Client: The site I want to reach poses a mixed chemical problem. Aromatic rings crowd together beside acidic, basic and polar side chains, so a binder has to satisfy greasy and charged ground at once. The target is an ankyrin repeat domain-containing protein from Bacillaceae, and the binder is a nanobody.
Target: MDYLKLLRAENVSGLDEYLETHDVNEEINEQSLLYWAVYENNFAFTQRLIHHGVNINKKDKLGRTALHIACYFGFYDIAELLLQHHAIADDTCFERASKGWDGHYQSEVIDLLREYVQ
Starting nanobody: QVQLVESGGGLVQPGGSLRLSCAASRSLTDFDIYGWYRQAPGKERESVASHYRERYISYADSVKGRFTISRDNAKNTVYLQMNSLKPEDTAVYYCTTIRFLTDEESWGQGTQVTVSS

Structure prediction before any mutation:
Amino acid sequence: MDYLKLLRAENVSGLDEYLETHDVNEEINEQSLLYWAVYENNFAFTQRLIHHGVNINKKDKLGRTALHIACYFGFYDIAELLLQHHAIADDTCFERASKGWDGHYQSEVIDLLREYVQ
Amino acid sequence: QVQLVESGGGLVQPGGSLRLSCAASRSLTDFDIYGWYRQAPGKERESVASHYRERYISYADSVKGRFTISRDNAKNTVYLQMNSLKPEDTAVYYCTTIRFLTDEESWGQGTQVTVSS
């Protein structure tokens, strides 16, 4: 069973089956399962990985967390989900949301982040 | 690394049109994000148009409805069609690409667009 194929097919039941025999914190192409779910803007996979105990604050080789990625792309619903499950809202989150993928200020995500850092 | 070369800039009257081109030295399908920025004299560089993975397109509010970003993968070229040009569009326009997995950002040398009143 290929995780990236399941992700592209949005096959949540296949993900549950996959995780019976695979570590939720494993890496594929040097990136976590959570990284790939967020990169693809897949809320259902992200939620499922969290329910399976994924390390929400794991950094990739570039020092990026799943929340940093959600902030960069302006994926509000995923950012909110990650924050609700204790993703760390740090200065890098604000930097990524302030000058995101399209070079624009992601105001909804910034307002969301402020609620979690006070 | 990718090399980006812009062309198509020039002098145009208000209300006119220009089409900017950005030739890439390698396949555009290797990049997640491509776009156009501009910088007017004495101003900060600003995003004009961006495109992510065939899924999302974003325009600055000041150009929405007048500018269109596109690409031709066979020619490894990104375009910016600029219609209804205004004096405030006068700037150096830069082509950009980003490979997100490596956080790699590339910029062209820029092409001057001048809209004279």
């Amino acid at each position: 069973m290929d995780y990236l194929k399941l992700l592209r097919a949005e096959n949540v039941s296949g993900l549950d089956e996959y995780l019976e025999t695979h570590d939720v914190n494993e890496e594929i192409n040097e990136q976590s399962l959570l990284y790939w779910a967020v990169y693809e803007n897949n809320f259902a996979f992200t939620q499922r990985l969290i329910h399976h105990g994924v390390n929400i604050n794991k950094k990739d080789k570039l020092g990026r967390t799943a929340l940093h990625i959600a902030c960069y792309f302006g994926f509000y619903d995923i950012a909110e989900l990650l924050l609700q499950h204790h993703a760390i809202a740090d200065d890098t989150c604000f930097e990524r949301a302030s000058k995101g993928w399209d070079g624009h200020y992601q105001s909804e995500v910034i307002d969301l982040l402020r609620e979690y850092v006070q | 690394q990718v090399q980006l070369v812009e062309s198509g800039g020039g002098l145009v009257q208000p209300g006119g049109s220009l089409r900017l081109s950005c030739a890439a030295s390698r396949s555009l399908t290797d990049f997640d994000i491509y776009g156009w920025y501009r910088q007017a004299p004495g101003k900060e560089r600003e995003s004009v148009a961006s495109h992510y993975r065939e899924r999302y397109i974003s325009y600055a509010d000041s150009v929405k409805g007048r500018f269109t970003i596109s690409r031709d993968n066979a020619k490894n070229t990104v375009y910016l069609q600029m219609n209804s040009l205004k004096p405030e569009d006068t700037a150096v326009y830069y082509c950009t690409t980003i490979r997100f997995l490596t956080d790699e950002e590339s910029w062209g040398q820029g092409t001057q667009v001048t809209v004279s009143s």
What does the template do there?

Consultant: Numbering runs sequentially along each chain. The target's aromatic residues are Y35, W36, Y39, Y72, F73, F75 and W101, with E40 and D102 as acids and R64 and R96 as bases. The binder's F100, in CDR3, sits among Y35, Y39, Y72 and F73, while CDR1 and CDR2 cover Y39, E40, W101 and D102. The structures are predicted, and the verdicts on binding are computed from them, not measured; whether any design really binds is unknown.

Client: Start with S58P plus Y59F, both in CDR2. What is at stake?

Consultant: Binder S58 packs against target W101 and D102 and hydrogen-bonds to D102. Its neighbor Y59 only grazes H104. The predicted effect of the pair is negative, so the template stays. P58 still packs on W101 and D102 but loses the hydrogen bond, and F59 has no lasting contact. The lost polar contact at 58 may be the cost, though the pair can't separate the two swaps.

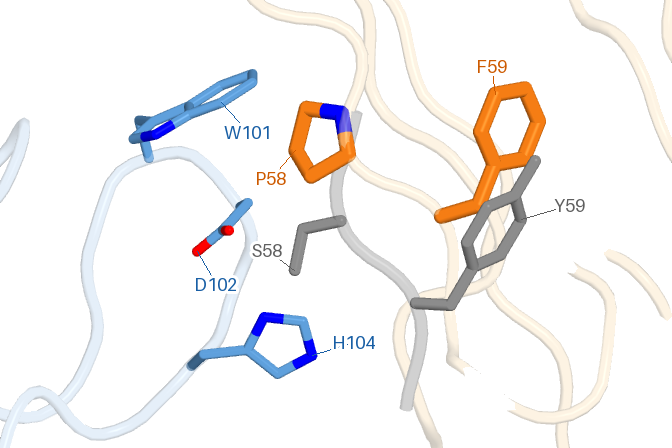
S58P and Y59F in close-up, old side chains gray and new ones orange, near target W101, D102 and H104 in blue. Here and below, any dashes link polar atoms that lie close in one sampled model; the text goes by what most predictions agree on, which may be fewer bonds.

Client: Next, Y56W in CDR2. The tyrosine hydrogen-bonds to target N41 and packs on W101. Does a larger ring change the ranking?

Consultant: The predicted effect is neutral, and the template is kept. W56 gives up N41 but packs on both F75 and W101. Elsewhere, Y52 and R55 lose hydrogen bonds to the target's backbone, and F100 loses Y35. The added aromatic contact probably offsets some of those losses.

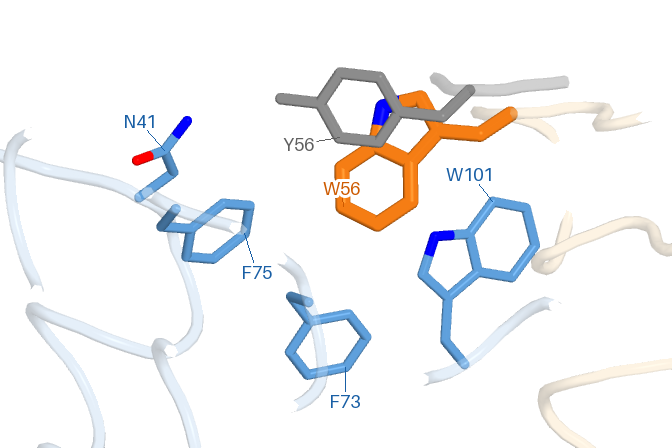
Y56W in close-up, with target N41, F73, F75 and W101.

Client: What about L101D in CDR3?

Consultant: L101 packs on target Y35 and W36, and its backbone hydrogen-bonds to R64. Replacing it with an acid leaves the ranking about level, so the swap isn't carried forward. D101 only brushes L62 and R64. Losing that much contact would normally cost something, and the contacts don't explain why it doesn't here.

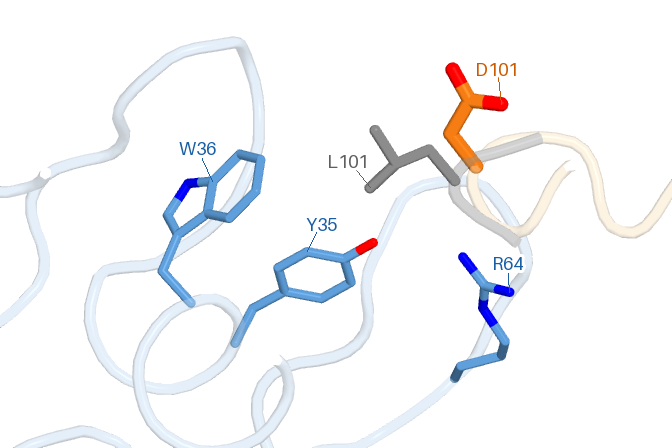
L101D in close-up, with target Y35, W36 and R64.

Client: Then Y59Q, on its own this time. The tyrosine has only that slight touch on H104.

Consultant: No real change is predicted, and the template stands. Q59 makes the same faint contact with H104. The likely reason is simple: this side chain has little to lose at the edge of the interface.

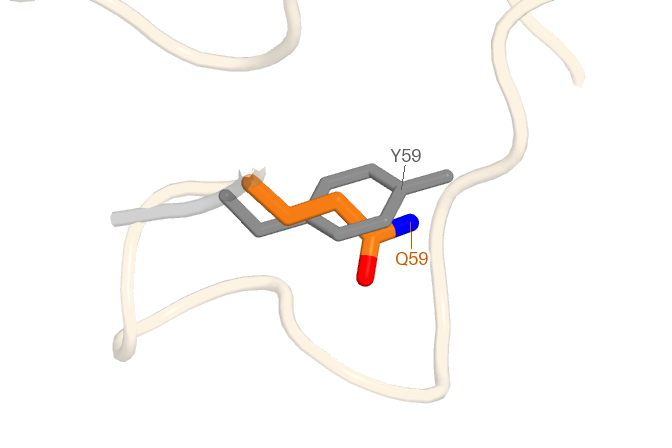
Y59Q in close-up, with no target residue near enough to be drawn.

Client: I98M, in CDR3?

Consultant: I98 lies at the margin, just touching target Y72. The two versions rank about the same, and the template keeps its isoleucine. M98 touches Y72 just as lightly, which fits one flexible hydrophobic side chain standing in for another.

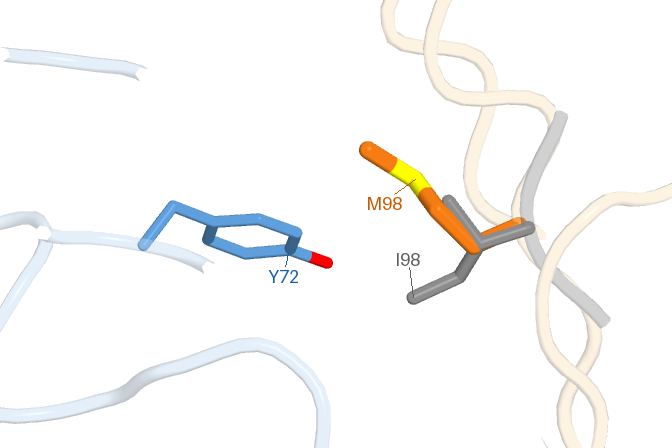
I98M in close-up, with target Y72.

Client: Now a pair: I33S in CDR1 and I57P in CDR2. What do the isoleucines do?

Consultant: I33 packs on target Y72 and W101, while I57 only skims W101. The double swap ranks worse, and the template is unchanged. Neither S33 nor P57 holds a steady contact. Y52 and R53 gain contacts with Y39, but R55 loses its hydrogen bond to the backbone of E40 and Y56 no longer packs on W101. A small polar serine probably fills the space between two aromatic residues poorly, though I57P may share the blame.

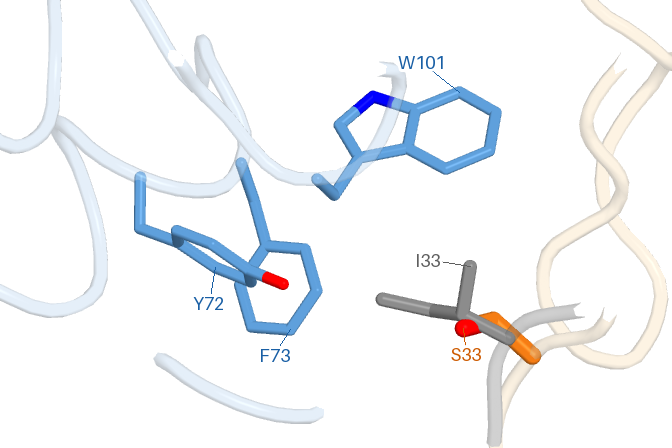
I33S in close-up, with target Y72, F73 and W101.

Client: Y56F, paired with T102D in CDR3?

Consultant: Y56 has its hydrogen bond to N41 and its packing on W101; T102 merely touches L62. Together the swaps have a neutral predicted effect, so neither is adopted. F56 loses the bond to N41 but still packs on W101, and D102 of the binder touches L62 as faintly as before. Keeping the ring against W101 may be enough to hold the ranking.

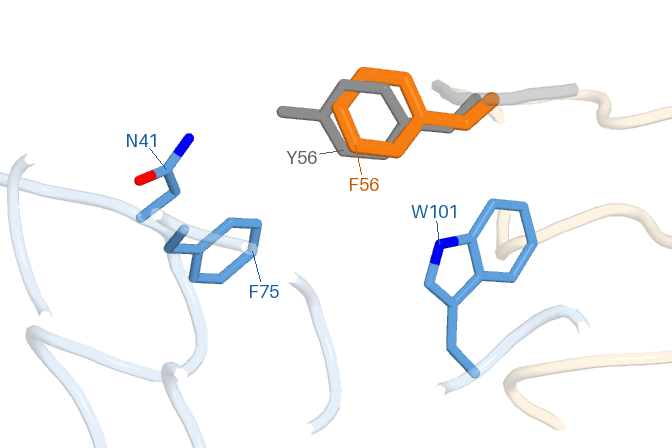
Y56F in close-up, with target N41, F75 and W101.

Client: Another pair: D32Q in CDR1 with R55N in CDR2. Both old side chains make hydrogen bonds, don't they?

Consultant: Yes, D32 to target Y39 and R55 to the backbone of E40. Even so, the pair ranks level with the template, which remains in place. Q32 only grazes Y39 and N55 has no steady contact, while Y52 now packs on Y39. That gain may compensate in part, but the pair doesn't show what either swap does alone.

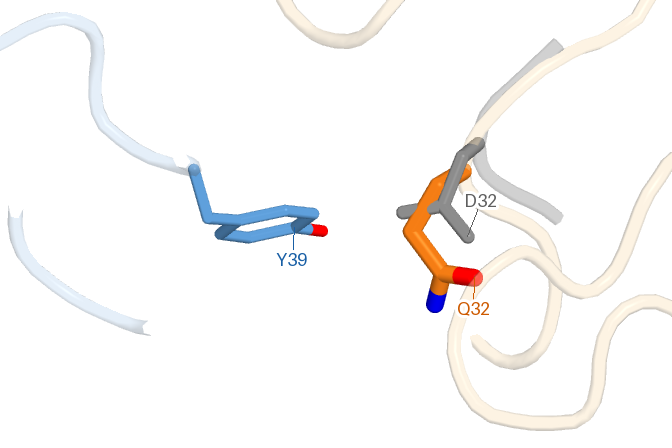
D32Q in close-up, with target Y39.

Client: R53I in CDR2 together with F100K in CDR3?

Consultant: R53 packs on target Y39 and forms a salt bridge with E40. F100 packs on Y35, Y39, R64, I69, Y72 and F73, and its backbone hydrogen-bonds to R64. The predicted effect of changing both is negative, and the template holds. I53 and K100 each end up without steady contact. New polar contacts appear, including a salt bridge from D103 to R64. They don't make up the difference, plausibly because a charged lysine suits this largely aromatic surface badly. The share due to R53I is unknown.

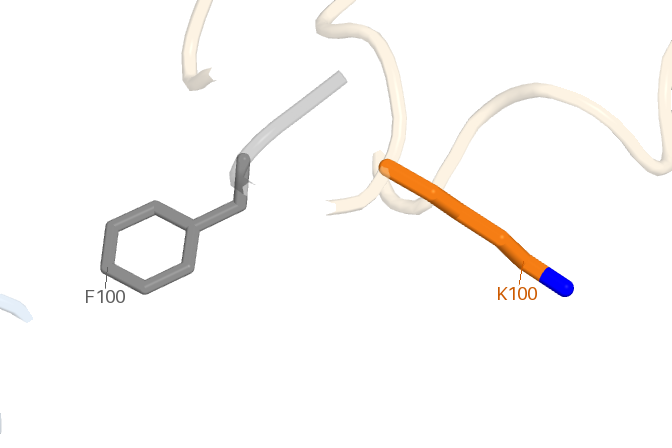
F100K in close-up, the old binder laid onto the new pose, with no target residue near enough to be drawn.

Client: R53I again, now with S58D. So the contacts at risk are those with Y39 and E40, and S58's with W101 and D102?

Consultant: Exactly those. This combination ranks far worse, and the template stays put. I53 has no steady contact. D58 still packs on W101 and D102 and gains a hydrogen bond to H104, but its negative charge now sits close to the target's acidic D102. Repulsion there is a likely contributor; how much comes from losing R53 can't be told.

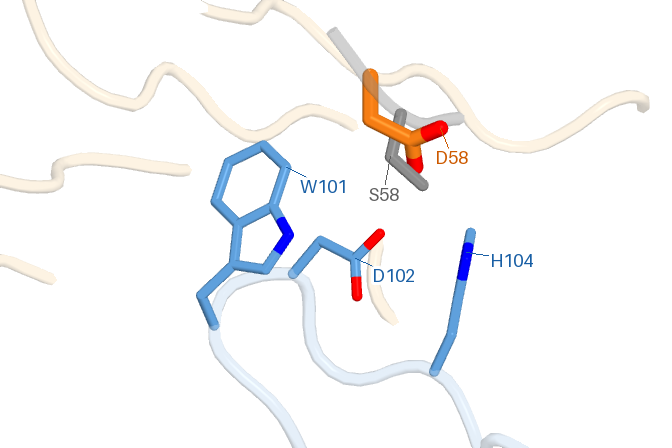
S58D in close-up, with target W101, D102 and H104.

Client: Does S58E, as a single swap, help sort that out?

Consultant: It tests an acid at 58 with R53 intact. The glutamate ranks worse than serine, so S58 is retained. E58 keeps its packing on W101 and D102, loses the hydrogen bond, and places like charge near D102. That supports the inference that a negative side chain is unwelcome here.

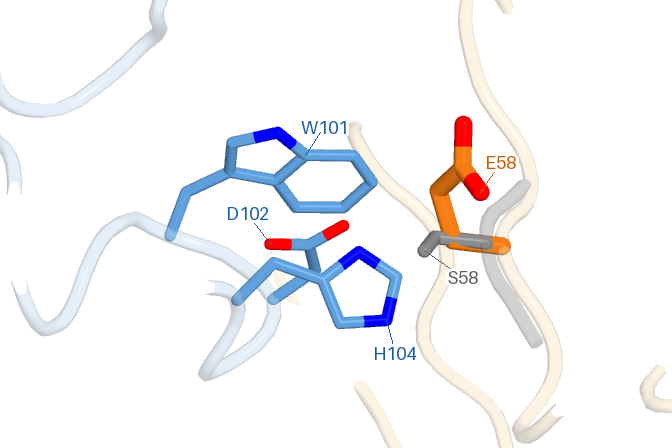
S58E in close-up, with target W101, D102 and H104.

Client: Y56K replaces the ring with a positive charge. What happens to the contacts with N41 and W101?

Consultant: In ranking terms, nothing much: the predicted effect is neutral, and the template keeps Y56. K56 loses the hydrogen bond to N41 but still packs on W101, perhaps through the long greasy part of its side chain.

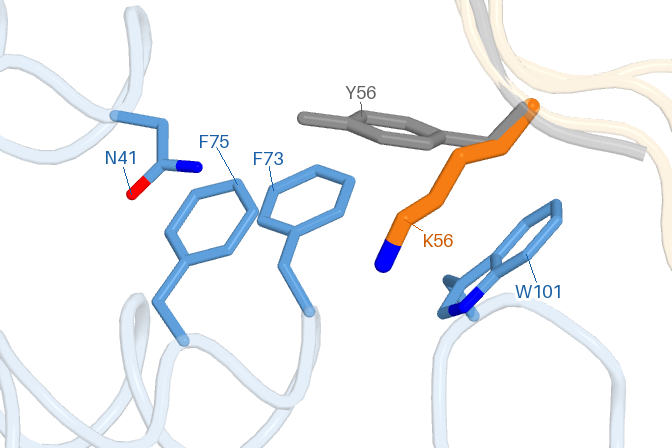
Y56K in close-up, with target N41, F73, F75 and W101.

Client: In CDR3, take L101Q with D103E. L101 packs on Y35 and W36, with a backbone hydrogen bond to R64, and D103 has a salt bridge with R96.

Consultant: This pair ranks better and becomes the new template. Q101 hydrogen-bonds to the backbone of target N29, packs on Q31 and keeps the backbone bond to R64. E103 packs on L62 and R64 and forms salt bridges with both R64 and R96. Glutamate's extra length may help it serve two arginines, but since the swaps arrive together, neither can claim the gain.

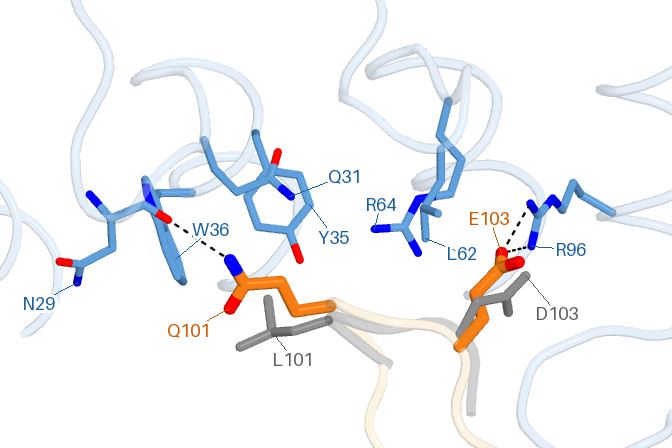
L101Q and D103E in close-up, with target N29, Q31, Y35, W36, L62, R64 and R96.

Client: On that new template, R53W with S58I?

Consultant: R53 still packs on Y39 and pairs with E40, and S58 still packs on W101 and D102 and hydrogen-bonds to D102. The predicted effect of the two swaps is strongly negative, so Q101 and E103 carry on without them. W53 packs on and hydrogen-bonds to Y39, and R55 packs on E40. I58 keeps only W101. A greasy side chain can't answer D102's charge, which may account for part of the drop.

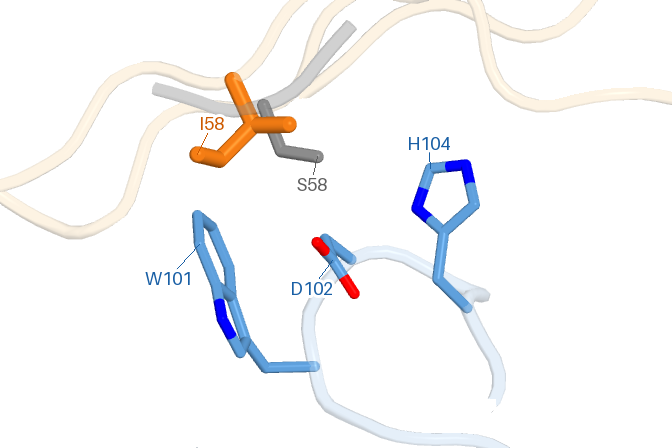
S58I in close-up, with target W101, D102 and H104.

Client: D32I in CDR1? In this template D32 both hydrogen-bonds to Y39 and packs on it.

Consultant: The ranking barely moves, and D32 stays. I32 makes no steady contact, and Y56 loses its bond to N41. Meanwhile F31 packs on Y39 and Y52 hydrogen-bonds to it. Y39 therefore remains covered by neighbors, which may be why the loss is tolerated.

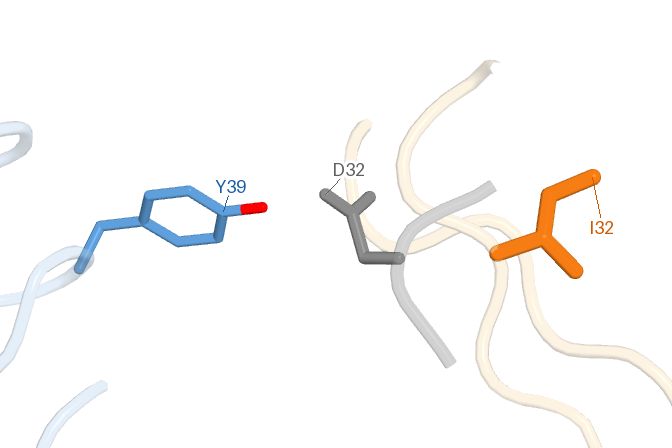
D32I in close-up, with target Y39.

Client: Y52V, in the middle of CDR2?

Consultant: Y52 packs on target Y39, F73 and W101 and hydrogen-bonds to the backbone of Y39. With valine the design ranks worse, and the template keeps its tyrosine. V52 reaches only W101. It is probably too short to cover the rest of this surface.

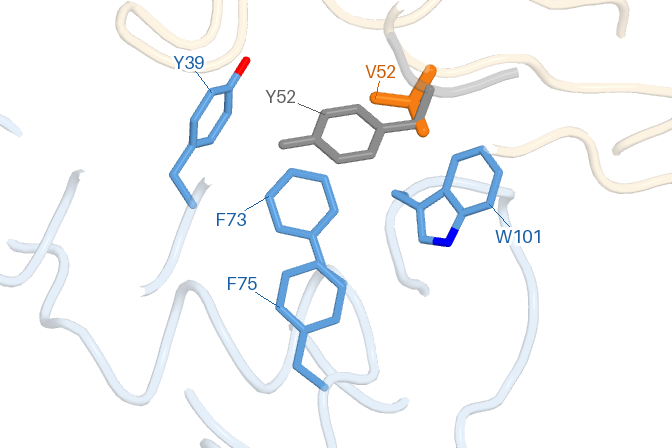
Y52V in close-up, with target Y39, F73, F75 and W101.

Client: And Y52L, also aliphatic but longer?

Consultant: Here the predicted effect is positive, and L52 joins the template. Leucine also gives up Y39, including the hydrogen bond to its backbone, but it packs on both F73 and W101. R53 shifts as well, gaining a hydrogen bond to the backbone of Y39 and losing its salt bridge with E40. Since valine misses F73 and leucine reaches it, the extra length is a reasonable explanation.

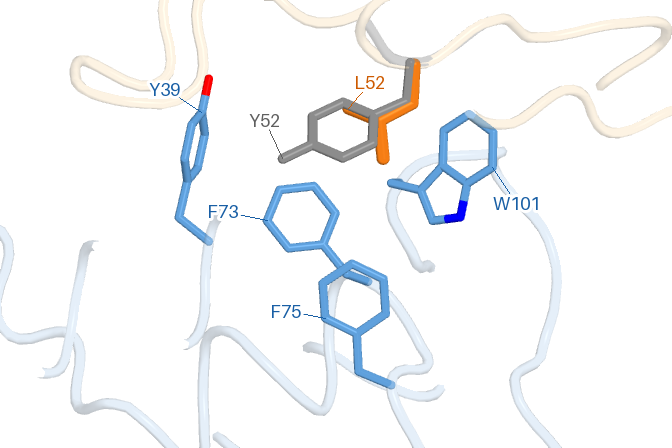
Y52L in close-up, with target Y39, F73, F75 and W101.

Client: What does E54D do, also in CDR2?

Consultant: E54 has no steady contact with the target, and neither does D54. The two rank about the same, so E54 remains. A small change that keeps the charge, away from the interface, offers little reason for a shift.

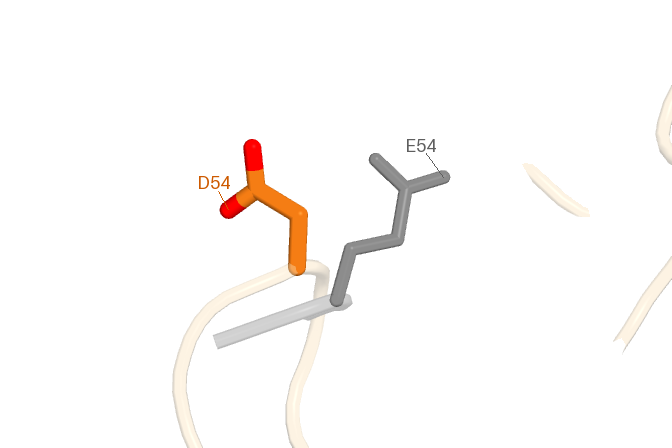
E54D in close-up, with no target residue near enough to be drawn.

Client: Which design comes out best overall?

Consultant: The template carrying Y52L, L101Q and D103E. It ranks far better than the starting nanobody, and its predicted interface is a confident one.
Final nanobody: QVQLVESGGGLVQPGGSLRLSCAASRSLTDFDIYGWYRQAPGKERESVASHLRERYISYADSVKGRFTISRDNAKNTVYLQMNSLKPEDTAVYYCTTIRFQTEEESWGQGTQVTVSS

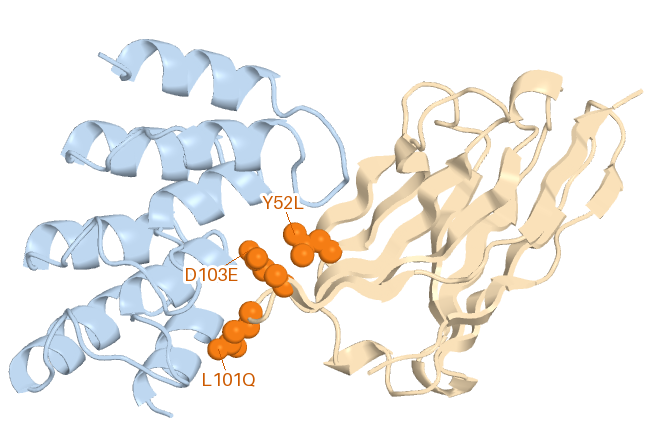
The whole final complex, target pale blue and binder pale orange, with the side chains that differ from the start as orange spheres.

Client: So what does this target want from a binder?

Consultant: The predictions favor a hydrophobic core with well-placed polar contacts around it. At 52, they favor a leucine long enough to reach F73 and W101; valine falls short. F100 fills the aromatic pocket, and I33 packs between Y72 and W101. Keeping both hydrophobic looks sensible, though each was replaced only alongside another residue.

At 58, a small polar serine suits D102. Glutamate alone ranks worse, and proline, aspartate and isoleucine all appear in pairs that do too. Avoid acids there above all. R53 is worth keeping for its contacts with Y39, but its replacements were never tested alone.

Near R64 and R96, the predictions favor glutamate at 103 together with glutamine at 101, as a pair whose credit can't be divided. Positions 32 and 56 are forgiving: Y39 and N41 can lose those particular hydrogen bonds without a clear predicted penalty, and every residue tried at 56 still packs on W101. Changes at 54, 59 and 98, at or beyond the interface's edge, offer little by themselves.